# Binding the strand face of a cupin

An arginine stood on one strand of this site, a positive charge beside a patch of leucine, isoleucine and valine. It belonged to our target, a cupin domain-containing protein from Micromonosporaceae.

Target sequence: MVTRGHTSRPAPAHVIDGPAQFEALAAPSSSSRVEALHVHFEAGSRTRWHTHPRGQLLIVTAGAGWVQSRGRVPERIGAGDVVRIGAGEEHWHGAAAGTAMSHLAIQEHDGHGAADVLEAVTTGDYPRG

Starting binder: QDFSFFAALAFDPENFEDVLDALASVVRREYRRFRRRNPKASPEEAFEFLERIVPEFLEAVAEEKRKR

Backbone model:
């Protein structure tokens, strides 16, 4: 059972292209800058290219999706997969074209936020499978 | 029963990339164990198992940081 209250919010459109919902499992506080989200992407929805200055961990909880680091081929991910993204590593992730995906995202804020957002993942670059 | 996070792993709780690496290791190990013990677990059961590990781990890290 999900341990959050019953609050979720739509993902900001400047961060994620397509419908997605964020659920906070842990929010930054005066004693911790760590953020843990459960993110739910509808099929075809994905982040823009971005970096996390303190790194990020993704844990896929349902469905199937993609992760890709700049300059590398996209990798298919599914429930149970753990993806470690390094500090400053340009990447994107999201649901597969035909299947929704949910994942946990764990990152730390650096005083200006947890992510620096770059360009959209174009239809031509988004994997068809 | 809590997960034995610190007894099984050595990491610096003040270094966030170490925390992420430790969490990745714990999740991979515990999910593999869960799958072996529950080979017919539903997608919903797997979802719930994975979601539970993270808050428990992060609270353990926060507690360690308060002690230091």
């Amino acid at each position: 059972m999900v341990t959050r209250g019953h609050t979720s919010r739509p993902a900001p459109a400047h961060v994620i292209d397509g419908p997605a919902q964020f659920e906070a499992l842990a929010a930054p506080s005066s004693s911790s800058r760590v953020e843990a989200l459960h993110v739910h992407f509808e099929a075809g929805s994905r982040t823009r290219w971005h970096t996390h200055p303190r790194g990020q961990l993704l844990i896929v909880t349902a469905g199937a999706g993609w992760v890709q680091s700049r300059g590398r081929v996209p990798e298919r991910i599914g429930a149970g997969d753990v993806v470690r993204i390094g500090a400053g590593e340009e990447h994107w992730h999201g649901a597969a074209a035909g299947t929704a995906m949910s994942h946990l995202a764990i990152q730390e804020h650096d005083g200006h936020g947890a992510a620096d957002v770059l360009e959209a993942v174009t239809t031509g670059d988004y994997p068809r499978g | 029963q809590d997960f034995s996070f610190f007894a099984a792993l050595a990491f610096d709780p003040e270094n966030f990339e170490d925390v992420l690496d430790a969490l990745a290791s714990v999740v991979r190990r515990e999910y593999r164990r869960f799958r072996r013990r529950n080979p017919k677990a539903s997608p919903e059961e797997a979802f719930e198992f994975l979601e539970r590990i993270v808050p428990e781990f992060l609270e353990a890290v926060a507690e360690e940081k308060r002690k230091r």

The structures were computed, and every claim about binding here is a prediction, not a measurement.

The binder's second helix ran past that arginine, the target's Arg84, and its third lay across the target's His38, Leu104 and Ile106. Throughout, substituted residues belong to the binder, and the partners they touch belong to the target.

## The strands under both helices

The first mutant had leucine in place of Ala22, tyrosine in place of Phe47 and phenylalanine in place of Leu50. Ala22 had no steady partner, Phe47 touched His38, His40, Thr61 and Ala62, and Leu50 touched Ile59 and Thr61. It ranked about level, so the start remained the running best. Tyr47 kept His38 and Thr61 while Phe50 added Gly80, suggesting room for both rings.

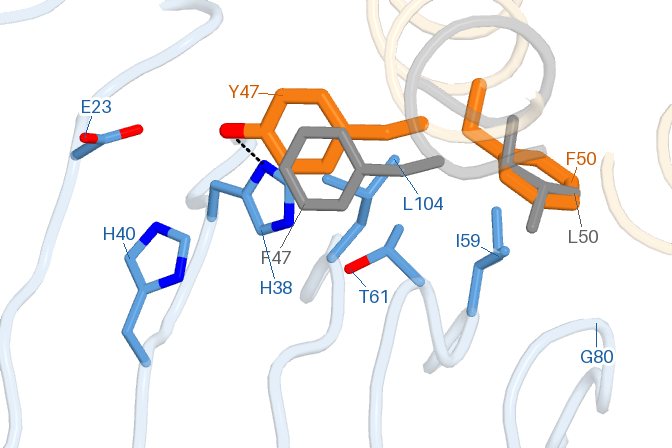
Tyrosine in place of Phe47 and phenylalanine in place of Leu50 near His38, Ile59 and Thr61, with old side chains gray, new ones orange and target residues blue. Throughout, dashed lines are the polar contacts of just the one model drawn; only those that persist from model to model count as bonds in the text.

Next came tryptophan in place of Leu23, which rested on Leu57 and Ile106, with tyrosine in place of Phe47. The calculation strongly disfavored it. Trp23 kept those partners, but the binder shifted: Tyr47 moved to Leu25, and binder Val54 lost Leu104. The bulky indole may have fitted poorly.

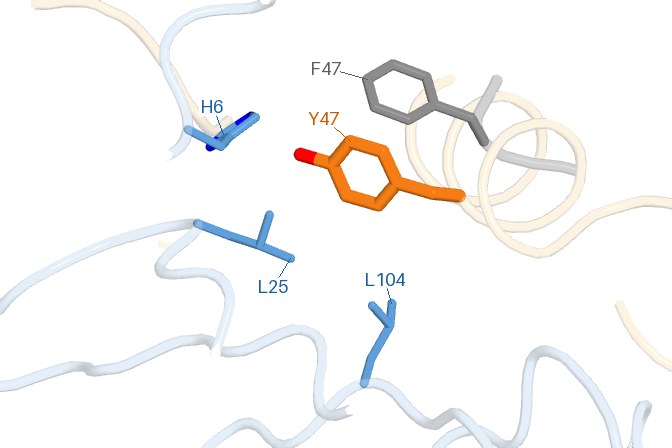
Tyrosine in place of Phe47 near Leu25 and Leu104, with the old binder laid onto the new pose.

Tyrosine in place of Arg28, which hydrogen-bonded to Val82's backbone, came with tryptophan in place of Phe47, beside His38. This mutant ranked far lower. Tyr28 found no steady partner, and Trp47 left His38 to lie on Ile59 and Thr61. Either loss could have mattered.

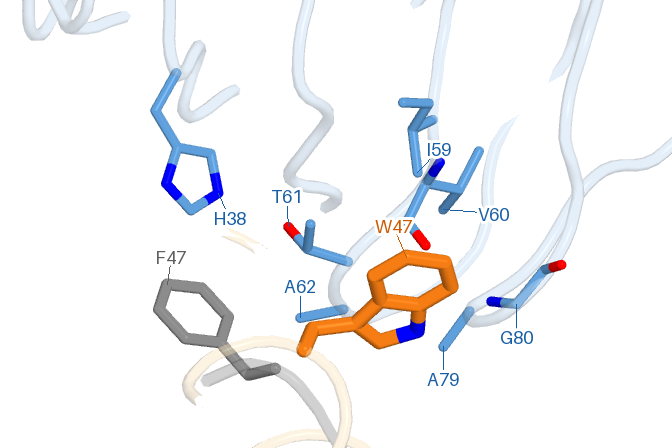
Tryptophan in place of Phe47 near His38, Ile59 and Thr61.

## Around Arg84 and Ile106

We turn to valine in place of Phe16, glutamine in place of Leu20 and glutamate in place of Asp21. Phe16 covered Val34, Arg54, Gln107 and Glu108; Leu20 touched Gly55, Gln56, Arg84 and Ile106; Asp21 formed a salt bridge with Arg84. By the model, binding became far less likely, and no placement was reliable. Losing nonpolar surface was a plausible cause.

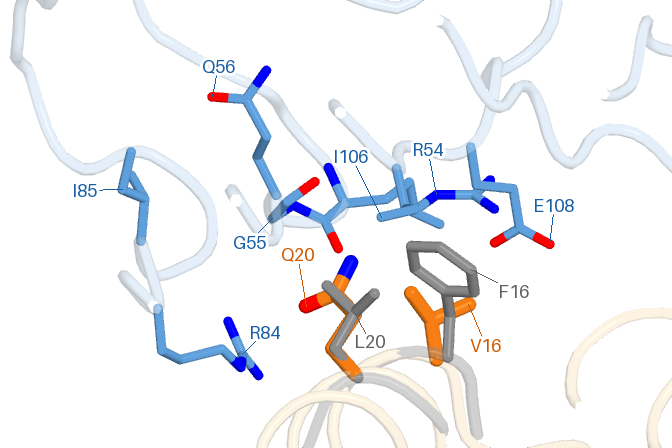
Glutamine in place of Leu20 and valine in place of Phe16, laid onto the earlier pose near Arg54, Arg84 and Ile106.

Another mutant combined lysine in place of Glu17, valine in place of Leu23 and tyrosine in place of Leu50. Glu17 held Arg84 by salt bridge and hydrogen-bonded to Ala87's backbone, while the leucines lay on Leu57 and Ile106, and on Ile59 and Thr61, respectively. It was far inferior by the score and could not be docked with confidence. Lysine might have repelled Arg84, though no substitution was isolated.

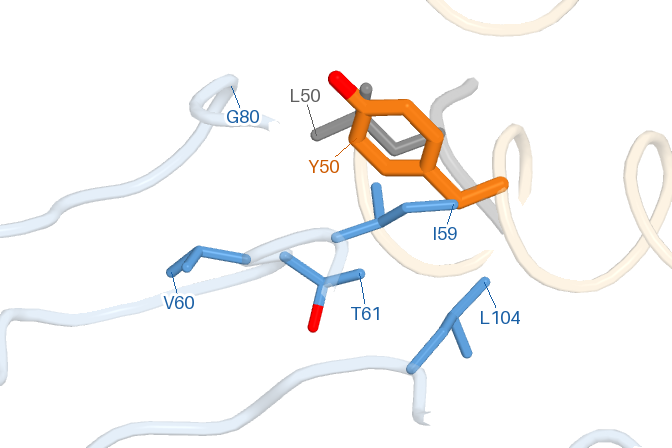
Tyrosine in place of Leu50 near Ile59, Thr61 and Leu104.

## Along the third helix

Then came threonine in place of Ala46, alanine in place of Glu51 and glutamate in place of Ala62. Neither original alanine had a steady partner; Glu51 hydrogen-bonded to His38 but sat near the like-charged Glu23. This mutant ranked higher and became the running best. Thr46 grazed Thr61, Ala51 brushed Leu25 and Leu104, Glu62 hydrogen-bonded to Ser32, and binder Phe47 gained Leu104. Relieved repulsion, the new hydrogen bond or both may have helped.

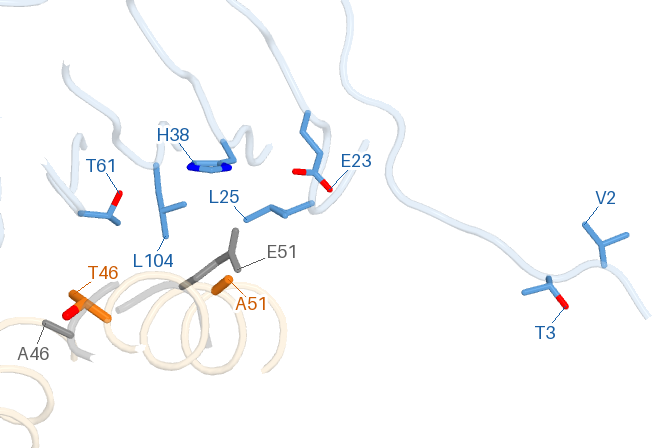
Alanine in place of Glu51 and threonine in place of Ala46 near Glu23, His38 and Thr61.

Aspartate in place of Glu14, a loop residue without steady contacts, accompanied tyrosine in place of Phe47, now on His38 and Leu104. The ranking hardly moved, and neither was kept. Tyr47 touched the same partners, its hydroxyl apparently adding little.

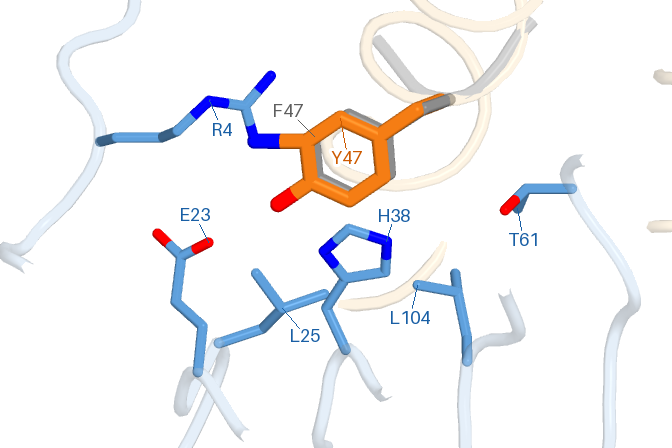
Tyrosine in place of Phe47 near His38 and Leu104.

Isoleucine in place of Val54, which touched Leu104 and Ile106, was paired with phenylalanine in place of Leu58, which touched Val34 and Ile106. The score was much the same, so the running best stood. Ile54 retained only Ile106, while Phe58 kept both partners. Extra bulk seemed tolerated but unrewarded.

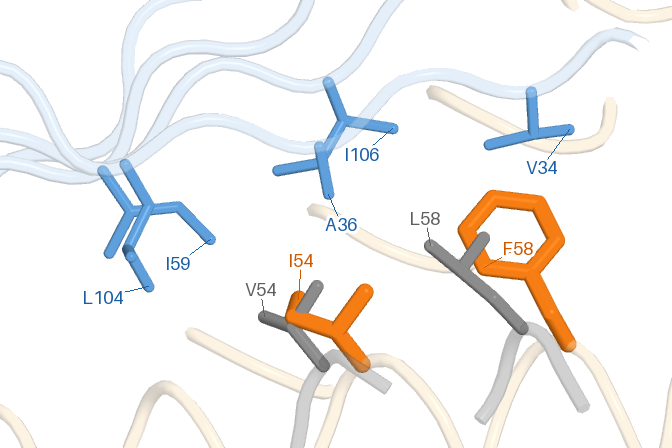
Isoleucine in place of Val54 and phenylalanine in place of Leu58 near Val34, Leu104 and Ile106.

## The second helix and the rim

The next mutant carried tyrosine in place of Leu20, isoleucine in place of Tyr31 and serine in place of Glu62. The originals had touched the Arg84–Ile106 patch, Gly80 and Ser32, respectively. It ranked far lower, and its position on the target was uncertain. A ring at position 20 might have been too large, but the rim substitutions could share the blame.

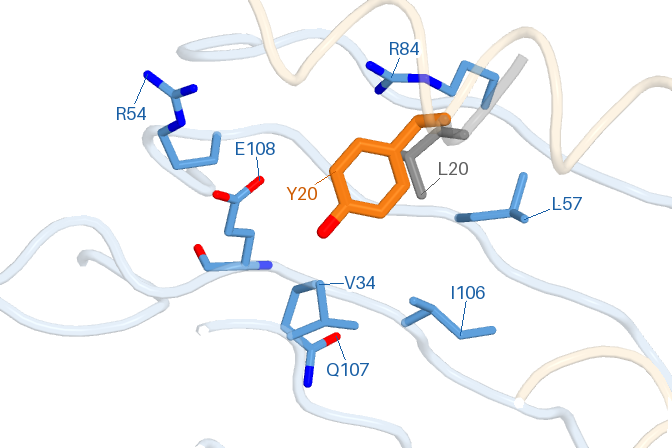
Tyrosine in place of Leu20 near Leu57, Arg84 and Ile106.

Asparagine in place of Leu23, over Leu57 and Ile106, came with tyrosine in place of Phe47, over His38 and Leu104, and phenylalanine in place of Arg66, which had no steady partner. The calculation heavily disfavored this mutant and gave no dependable complex. Since Tyr47 had been tolerated before, the polar amide on a nonpolar patch was the main suspect.

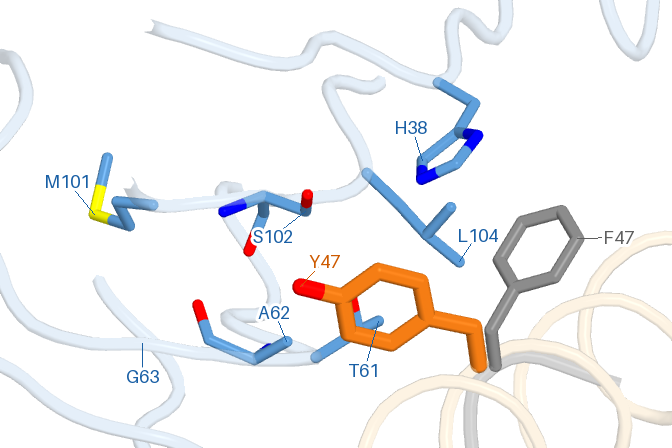
Tyrosine in place of Phe47, laid onto the earlier pose near His38, Thr61 and Leu104.

Now consider glutamate in place of Val27, which touched Ile59, with lysine in place of Glu62, the partner of Ser32. The result was far less likely to bind, by the model, which could not settle on an arrangement. A charge against isoleucine was probably costly, and the Ser32 bond may also have gone.

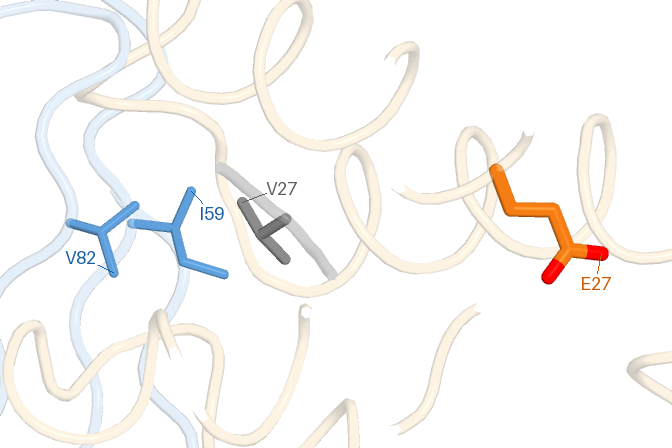
Glutamate in place of Val27, laid onto the earlier pose near Ile59 and Val82.

Lysine in place of Leu23, again over Leu57 and Ile106, was joined by lysine in place of Pro43, which skimmed Thr61 and the target's Ala62. By the score it was greatly inferior, with no trustworthy placement. Burying a charge at position 23 was the likelier problem.

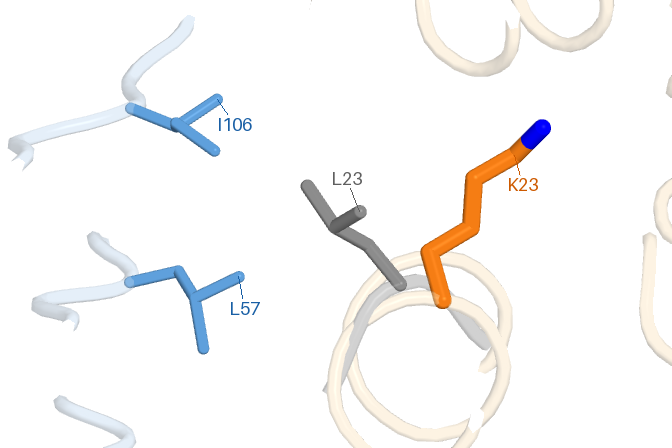
Lysine in place of Leu23 near Leu57 and Ile106.

## Near His38 and Leu25

Threonine in place of Ala22, which lacked steady contacts, came with tyrosine in place of Phe47, on His38 and Leu104. The calculation had no clear preference, and the running best stayed. Thr22 found no partner, and Tyr47 added Thr61 without evident benefit.

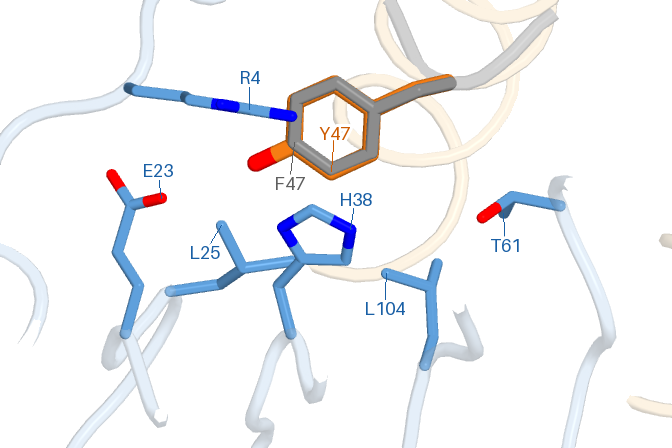
Tyrosine in place of Phe47 near His38, Thr61 and Leu104.

Tyrosine in place of Phe47 was also paired with leucine in place of Pro55, which only brushed Leu25. The calculation favored this mutant, and it became the running best. Leu55 settled against Leu25, and Tyr47 spanned Leu25, His38, Thr61 and Leu104. Leucine offers more nonpolar surface than proline and suits a helix better. Given tyrosine's earlier ties, Leu55 probably contributed, though it was never tested alone.

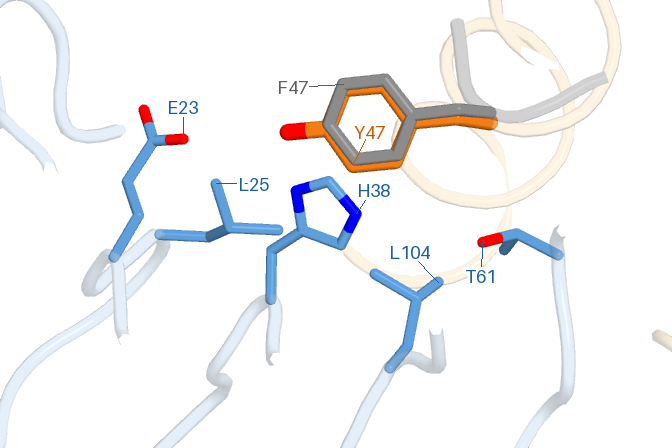
Tyrosine in place of Phe47 near Leu25, His38, Thr61 and Leu104.

## From Arg84 across to Thr61

Next were tyrosine in place of Glu17, isoleucine in place of Leu20 and methionine in place of Leu58. Glu17 held Arg84 and Ala87, and both leucines touched Ile106. This mutant ranked lower. Tyr17 lay on Arg54 and Ala87 without the salt bridge or hydrogen bonds. Ile20 touched Leu57 and Arg84, Met58 touched Ala26 and Val34, and both had left Ile106. New contacts elsewhere apparently did not compensate.

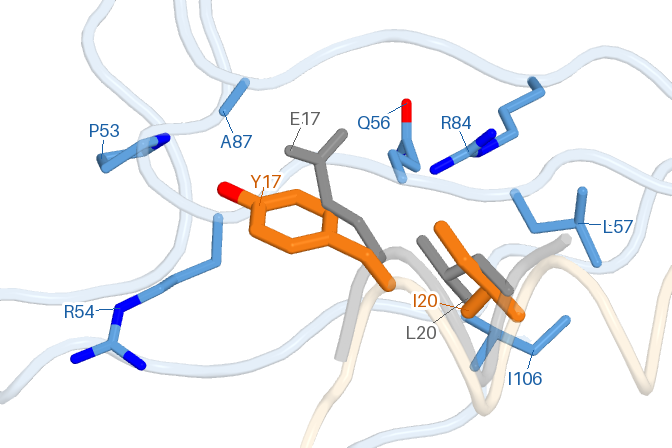
Isoleucine in place of Leu20 and tyrosine in place of Glu17 near Arg54, Arg84, Ala87 and Ile106.

Lysine in place of Tyr47 came with tryptophan in place of both Leu50 and Ala51. The tyrosine had spread from Leu25 to Thr61, while the other two made only light contacts, including Leu104. Binding was less likely, by the model. Yet Lys47 formed a salt bridge with Glu23, Trp50 reached from Gly80 to Leu104, and Trp51 hydrogen-bonded to His38. These gains did not explain the result; losing the tyrosine ring, and binder Leu58's contact with Ile106, might have.

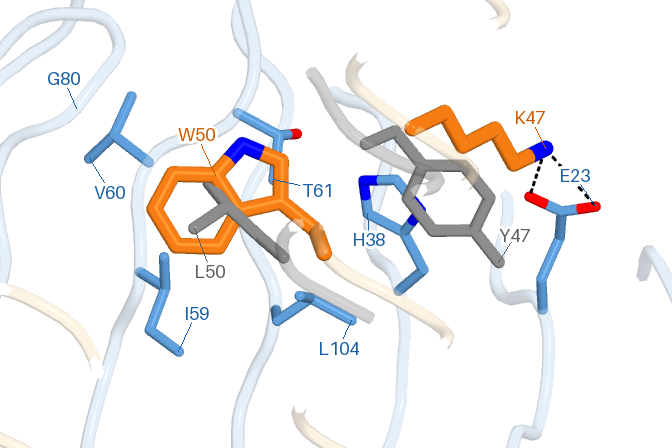
Lysine in place of Tyr47 and tryptophan in place of Leu50 near Glu23, His38, Ile59 and Leu104.

Phenylalanine in place of Leu50, lightly touching Ile59, Val60, Thr61 and Leu104, accompanied glutamine in place of Arg68, which had no steady partner. The mutant was comparable by the score and was not kept. Phe50 lay against Ile59, Thr61 and Gly80, but binder Val27 lost Val82, perhaps an even trade.

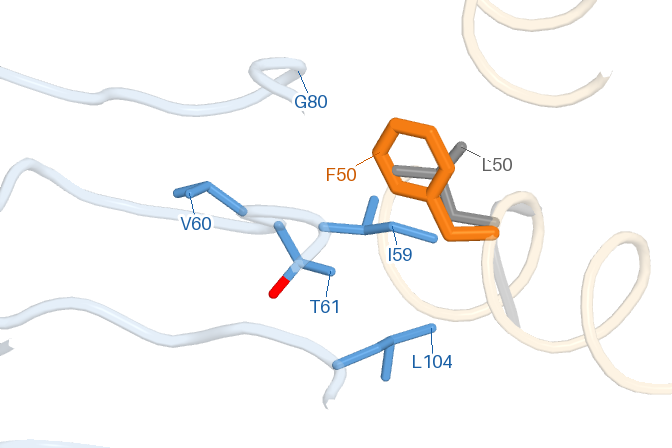
Phenylalanine in place of Leu50 near Ile59, Thr61 and Gly80.

## What this target wants

The overall best carried Thr46, Tyr47, Ala51, Leu55 and Glu62. It ranked higher than the start, and its interface was predicted with confidence.

Final binder: QDFSFFAALAFDPENFEDVLDALASVVRREYRRFRRRNPKASPEETYEFLARIVLEFLEAVEEEKRKR

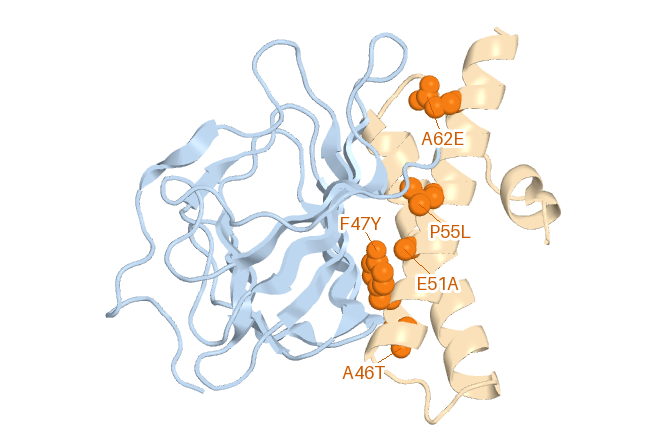
The final complex, with the target pale blue, the binder pale orange and side chains that differ from the start as orange spheres.

The predictions favored a nonpolar core of binder Phe16, Leu20, Leu23, Val27, Val54 and Leu58 across the target's Val34, Leu57, Ile59 and Ile106. Around it, they favored keeping binder Glu17 and Asp21 at the target's Arg84, and binder Arg28 at Val82's backbone. On the third helix, the preferred combination was phenylalanine or tyrosine at 47, a small uncharged residue at 51, leucine at 55 and glutamate at 62.

The calculations argued against replacing Leu20 or Leu23, putting a charge at 27, removing the acid at 17, or using tryptophan or lysine at 47. Because every mutant combined substitutions, these position-by-position preferences remain inferences.